# Changing a nanobody's interface with a DUF1273 protein

The target was a DUF1273 domain-containing protein from an unclassified Pseudoflavonifractor.

Target sequence: MSDFSSVESKVEQLISTLLTHHQHVDFLVGRNGDFDLLVTAAIKRWQSQTHSDACSLIWMLPYPTAELQTHLFDFEAYYDDIEVCQTAAQAHPKQAFQIRNREMVERSNLVVFYVAHSHGGAYQTLCYARKRGKALVNLAFPE

Starting nanobody, numbered sequentially along the chain: QVQLQESGGGLVQAGGSLRLSCAASGNTSGIGLVGWYRQAPGKEREFVAAIGRNGSTYYADSVKGRFTISRDNAKNTVYLQMNSLKPEDTAVYYCASLARGYWGQGTQVTVSS

Modelled complex:
């Protein structure tokens, strides 16, 4: 990400807007990069500052990982839910993250990206969301 | 606000079984992961097992193969089936939504040798 503080502000605005317009919001997140962690931290700050049950922070994994097992208690205290994508876990490991990403898209009313380049896994997921006609926001661009 | 209420504890001989229940009431729509934790006298509270809203399960190494966690989302209830119980399983067992800070009052499990 080229401007962490600017992206953080955009994410915070988006969270506030969603929770102004909806009684409850499920946030499906990964742990696969800086954007995932930035978004997750912003949601946790909102929850801590407001003391509200109006949103749920849900970590979705393609399969059980050593990281999860090693830090399980800490993750349970951090995430409202931890979900293994069953379809991804049953697939070949090489395809598991793509399947998890597509499931996140299919379950979502709005998909939020930070994609500045026309290549890579995040770009492919954005293309999938467009093909599926999902509402989406790409925070790498003004709008 | 969510209230968690454990039940099913008691006295059982080693090798026996117990089934604990954790009923959730109140505004449960935001409750995802529910876990079981236990605290023996003079020891710190420790993780036992947890289950997510979609049925994904997680276990401490010390209980794998002996304990089974399950949930019935229609009844807002989580169960812990405890088989092959050992004296070291003796503790107060708590259910919790740990990220939200919701805890039950605890139920005593005592395993005699």
């Amino acid at each position: 990400m080229s401007d962490f503080s600017s992206v953080e502000s955009k994410v915070e605005q988006l969270i506030s807007t969603l929770l102004t317009h909806h009684q409850h919001v499920d946030f499906l997140v990964g742990r696969n990069g800086d954007f995932d962690l930035l978004v997750t931290a912003a949601i946790k700050r909102w929850q801590s500052q407001t003391h509200s049950d109006a949103c749920s922070l849900i970590w979705m994994l393609p399969y059980p990982t050593a990281e999860l097992q090693t830090h399980l208690f800490d993750f349970e205290a951090y995430y409202d839910d931890i979900e293994v994508c069953q379809t991804a876990a049953q697939a070949h490991p090489k395809q598991a993250f793509q399947i998890r990403n597509r499931e996140m898209v299919e379950r979502s009313n709005l998909v939020v990206f930070y994609v500045a380049h026309s290549h890579g896994g995040a770009y492919q997921t954005l293309c999938y969301a467009r093909k599926r006609g999902k509402a989406l926001v790409n925070l790498a661009f003004p709008e | 606000q969510v209230q968690l209420q454990e039940s099913g504890g008691g006295l059982v001989q080693a090798g026996g079984s117990l089934r604990l229940s954790c009923a959730a009431s109140g505004n449960t729509s935001g409750i995802g992961l529910v876990g079981w934790y236990r605290q023996a006298p003079g020891k710190e509270r420790e993780f036992v097992a947890a289950i997510g809203r979609n049925g994904s399960t997680y276990y401490a190494d010390s209980v794998k193969g002996r304990f089974t966690i399950s949930r019935d989302n229609a009844k807002n209830t989580v169960y812990l089936q405890m088989n092959s119980l050992k004296p070291e399983d003796t503790a107060v067992y708590y259910c919790a939504s740990l990220a939200r800070g919701y805890w039950g009052q605890g139920t005593q499990v005592t395993v005699s040798s």

All structures and binding effects here were computed, not measured.

## The binder's CDR loops

Glycine in place of Ala99, in CDR3, was predicted to hurt binding badly. Both residues made the same backbone hydrogen bond with the target's Glu76, so the contacts did not explain the loss. Glycine may have left the loop too flexible.

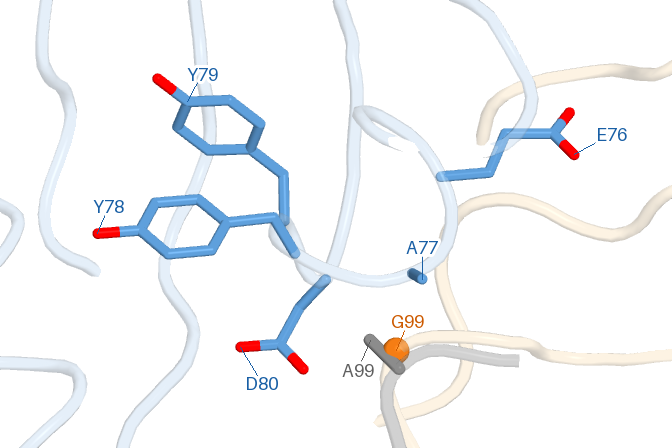
Glycine in place of Ala99 near target residues Glu76 to Asp80, with the old side chain gray, the new one orange and the target blue. Only one of the repeated predictions is pictured each time, with dashes for its possible hydrogen bonds; the description keeps to bonds found in a majority of the models.

With histidine in place of Asn54, in CDR2, modelled affinity came out even with the parent, the best design so far. Histidine still touched and hydrogen-bonded to the target's Glu83, but lost asparagine's bond to the Val84 backbone, which therefore seemed dispensable.

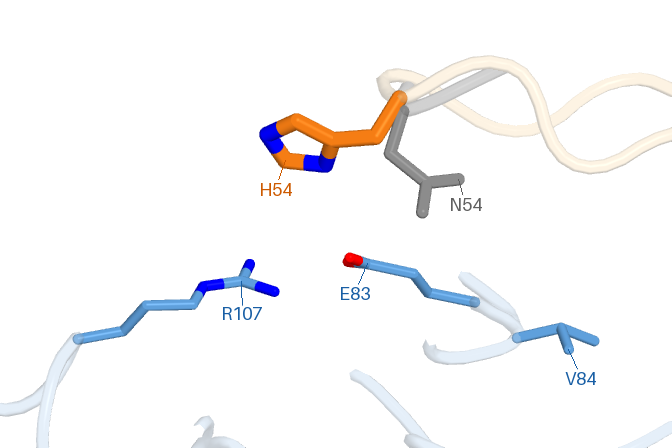
Histidine in place of Asn54, beside the target's Glu83 and Val84.

With arginine in place of Gly30, in CDR1, predicted binding appeared unaffected. Glycine had only grazed the target's His24 and Ser56. Arginine rested against His24, while the binder's Tyr102 lost its hydrogen bond to the target's Asp53.

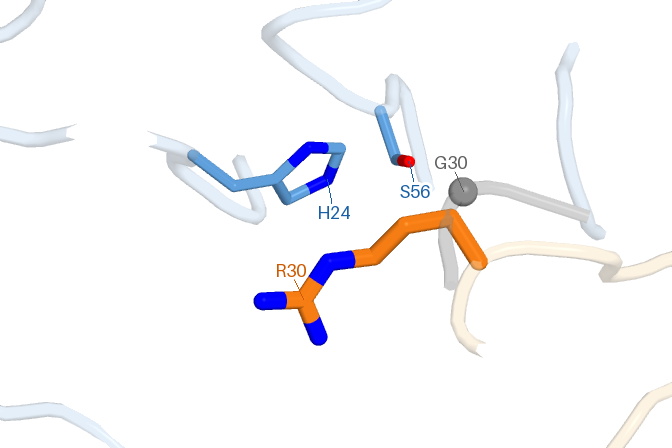
Arginine in place of Gly30, near the target's His24 and Ser56.

## Around the target's Glu76 and Glu83

Next came arginine in place of Leu98, in CDR3, and predicted affinity improved. Leucine had lain against Phe73, Glu76 and Ala77 on a target helix. Arginine kept those contacts, adding a salt bridge to Glu76 and a hydrogen bond to the Phe73 backbone. Its hydrocarbon stem could apparently stand in for leucine while its charged tip bound polar groups. The binder's Tyr37, Phe47 and Ser56 also gained packing, although Ala99 lost its backbone bond. This mutant became the parent.

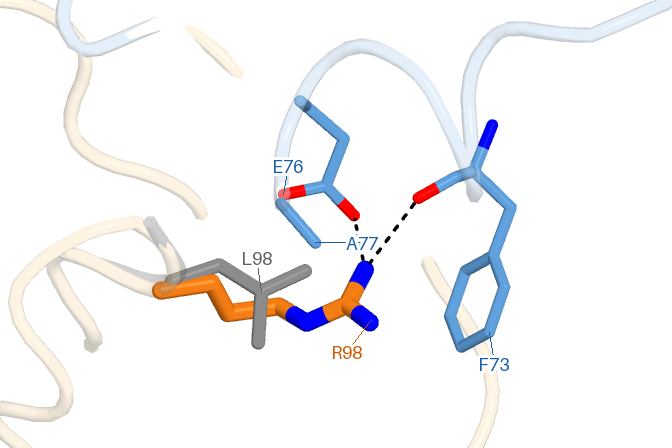
Arginine in place of Leu98, with the target's Phe73, Glu76 and Ala77.

With glutamate in place of Leu33, in CDR1, binding was expected to weaken sharply. Leucine had packed against the target's Glu76 and Ile82. Glutamate kept the backbone bond to Asp80 but lost Ile82 and brought negative charge close to Glu76 and Asp81. The binder's Arg98 also lost its salt bridge. Repulsion and lost hydrophobic contact probably outweighed the polar contacts gained.

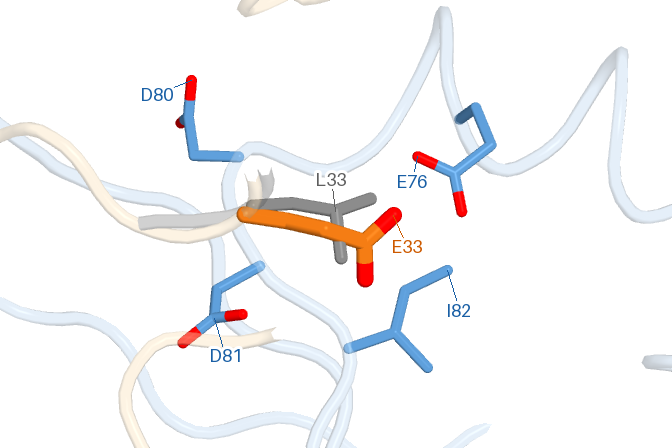
Glutamate in place of Leu33, among the target's Glu76, Asp80, Asp81 and Ile82.

Predicted affinity went down with aspartate in place of Asn54. Aspartate put a like charge beside the target's Glu83, and both it and the binder's Ser56 lost their bonds to the Val84 backbone. Since histidine had given up the bond from position 54 harmlessly, charge was the likelier cause.

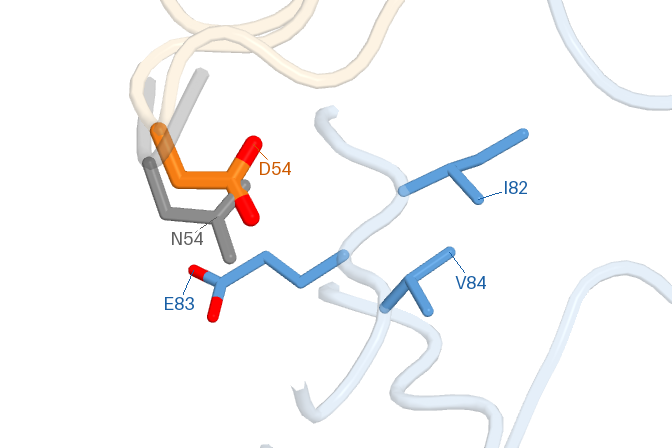
Aspartate in place of Asn54, beside the target's Ile82, Glu83 and Val84.

## Along CDR3

Arginine in place of Ala99 was neutral for predicted binding. Alanine had touched the target's Asp80. Arginine lay along Ala77 to Asp80 and formed salt bridges with Asp53 and Asp80, but also approached the target's positive Lys44. That repulsion may have offset the gains, and the binder's Arg100 already paired with both aspartates.

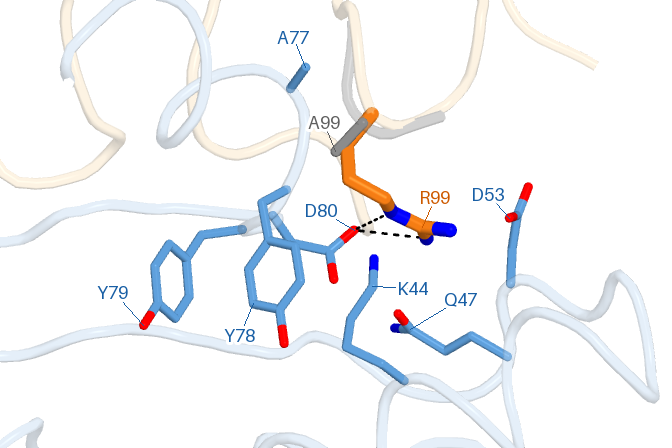
Arginine in place of Ala99, with the target's Lys44, Asp53 and Ala77 to Asp80.

With isoleucine in place of Arg98, computed affinity came out behind the parent's. Isoleucine still touched the target's Glu76 and Ala77, but lost the salt bridge and all contact with Phe73. A shorter, nonpolar side chain apparently could not do arginine's job.

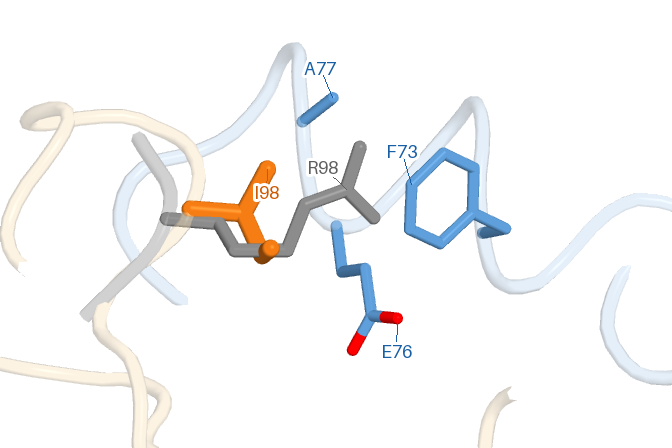
Isoleucine in place of Arg98, with the target's Phe73, Glu76 and Ala77.

With aspartate in place of Arg100, predicted binding appeared greatly diminished. Arginine had formed salt bridges with the target's Asp53 and Asp80, and hydrogen bonds with its Ser56 and the Cys55 backbone. The mutant could not be placed reliably on the target, so its contacts were unknown. Reversing the charge beside those aspartates probably turned attraction into repulsion.

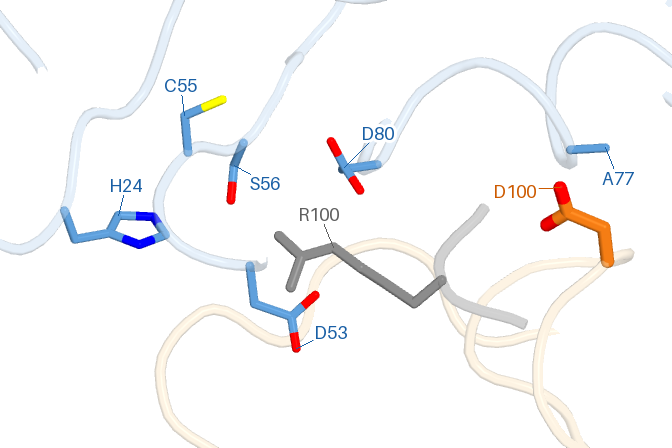
Aspartate in place of Arg100, laid onto the parent's pose near the target's Asp53, Cys55, Ser56 and Asp80.

Phenylalanine in place of Tyr102 followed, and modelled affinity was maintained. Removing the hydroxyl cost the hydrogen bond to the target's Asp53 and left no stable contact, suggesting that this bond contributed little.

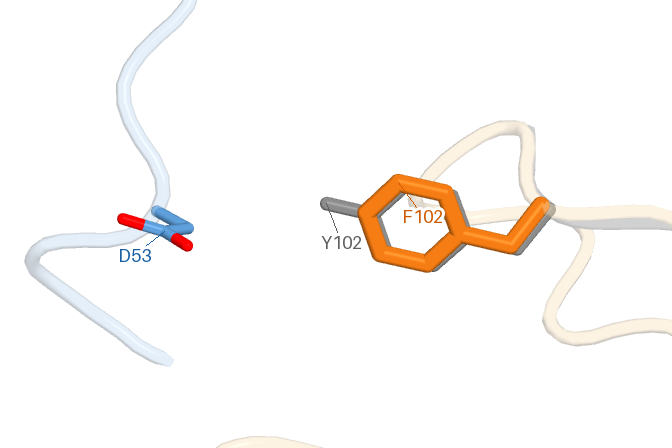
Phenylalanine in place of Tyr102, near the target's Asp53.

With valine in place of Arg98, binding was expected to weaken. Valine reached only the target's Ala77, leaving Phe73 and Glu76 behind. Leucine, isoleucine and valine had now all trailed arginine, pointing to a preference for reach and positive charge.

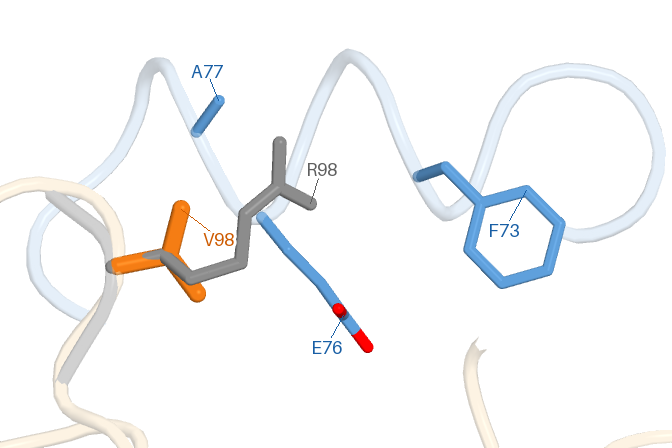
Valine in place of Arg98, with the target's Phe73, Glu76 and Ala77.

## CDR2 and the end of CDR3

Predicted affinity went up with serine in place of Gly52, in CDR2. Glycine had brushed Asp81 and Ile82 on a target strand, and serine added only a light touch on Glu83. However, the binder's Leu33 gained a backbone hydrogen bond to Asp81, so serine may have helped indirectly by settling the loops against the strand. This mutant, which retained Arg98, became the parent.

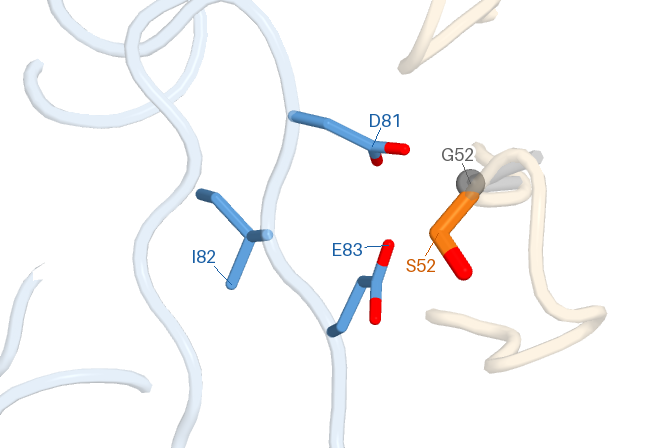
Serine in place of Gly52, near the target's Asp81, Ile82 and Glu83.

Phenylalanine in place of Tyr58, also in CDR2, made no clear difference to predicted binding. The ring stayed against the target's Leu68, Leu72 and Ile82 and added Val84, while the hydrogen bond to the Ile82 backbone disappeared. This hydrophobic patch seemed to need the ring more than the hydroxyl.

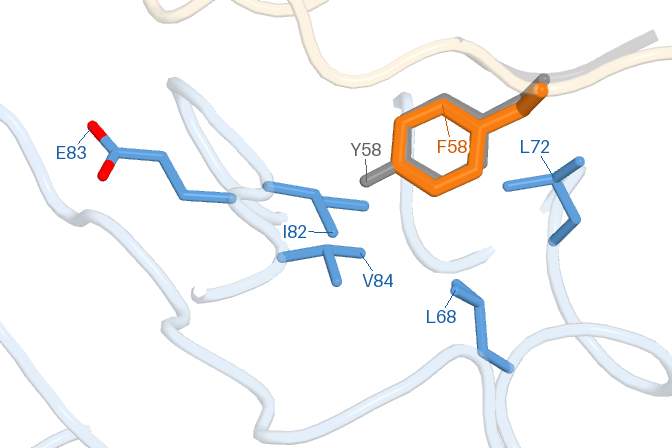
Phenylalanine in place of Tyr58, against the target's Leu68, Leu72, Ile82 and Val84.

With arginine in place of Tyr102, modelled affinity came out level with the parent's. Arginine lost the bond to the target's Asp53 and found no lasting partner, and the binder's Arg100 lost its bond to the Cys55 backbone. Simply putting positive charge near an acid earned nothing.

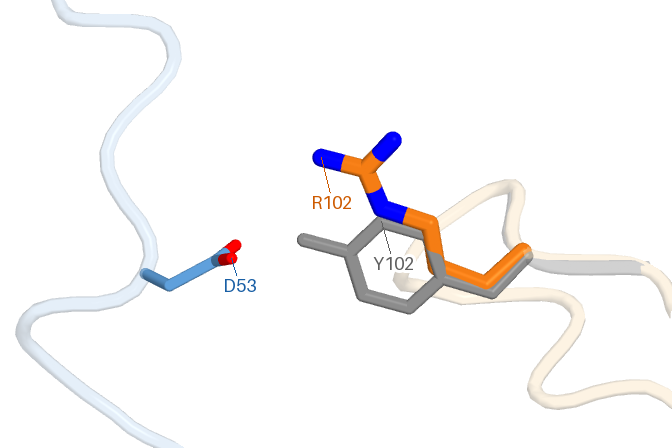
Arginine in place of Tyr102, near the target's Asp53.

With aspartate in place of Ser52, predicted binding appeared much diminished. Where serine had sat lightly on the strand, aspartate packed against the target's Ile82 but brought negative charge close to Asp81. The binder's Asn54 and Ser56 both lost their bonds to the Val84 backbone, suggesting that repulsion had shifted CDR2.

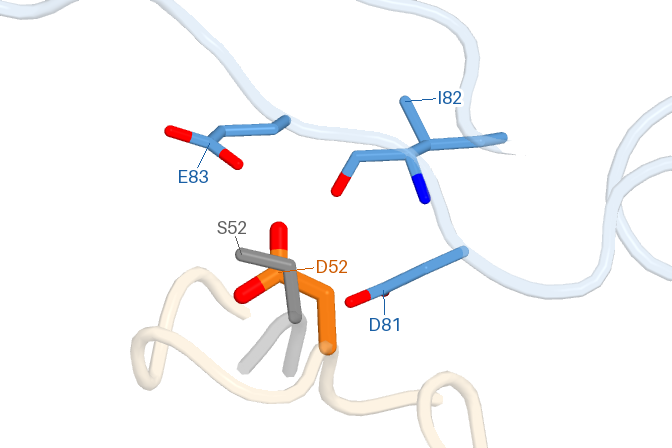
Aspartate in place of Ser52, near the target's Asp81, Ile82 and Glu83.

Then came arginine in place of the binder's Ser56, in CDR2, and predicted affinity worsened. Arginine still touched the target's Val84 and reached Pro64, but lost serine's hydrogen bond to the Val84 backbone. A small hydroxyl-bearing side chain probably suited this strand better than a long charged one.

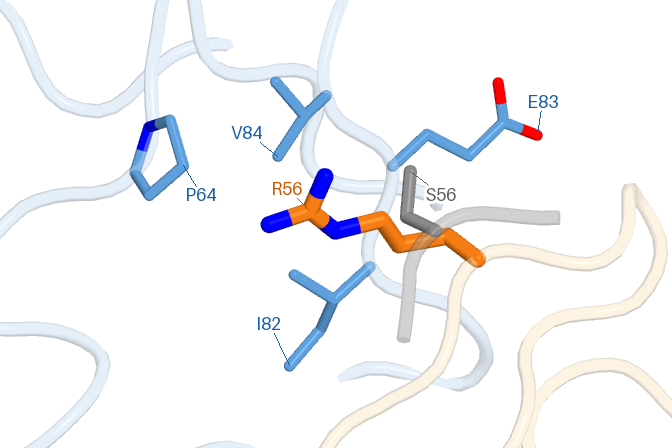
Arginine in place of the binder's Ser56, near the target's Pro64 and Ile82 to Val84.

## The whole interface

The best design carried arginine in place of Leu98 and serine in place of Gly52. It was predicted to bind better than the starting nanobody, with a confidently modelled interface.

Its sequence: QVQLQESGGGLVQAGGSLRLSCAASGNTSGIGLVGWYRQAPGKEREFVAAISRNGSTYYADSVKGRFTISRDNAKNTVYLQMNSLKPEDTAVYYCASRARGYWGQGTQVTVSS

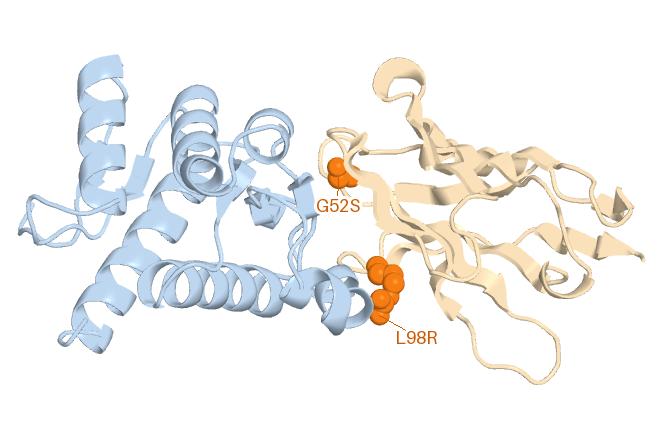
The final complex, with the target pale blue, the binder pale orange and the changed side chains, Ser52 and Arg98, as orange spheres.

The predictions favored positive side chains that reached particular acids on the target: Arg98 for Glu76, and Arg100 for Asp53 and Asp80. Arginine added nothing at binder positions 30, 99 or 102 and was unfavorable at 56.

They also favored leucine at binder position 33 against the target's Ile82, and an aromatic ring at 58 against Leu68, Leu72 and Ile82. In the framework, the binder's Tyr37 and Phe47 met the helix around Glu76, but were never varied. Along the target's Asp81 to Val84 strand, the preference was for uncharged polar residues: serine at 52 and 56, and asparagine or histidine at 54.

Above all, the predictions argued against acidic side chains at binder positions 33, 52, 54 and 100, each of which faced target carboxylates. They also disfavored glycine at 99 and shorter hydrophobic residues at 98.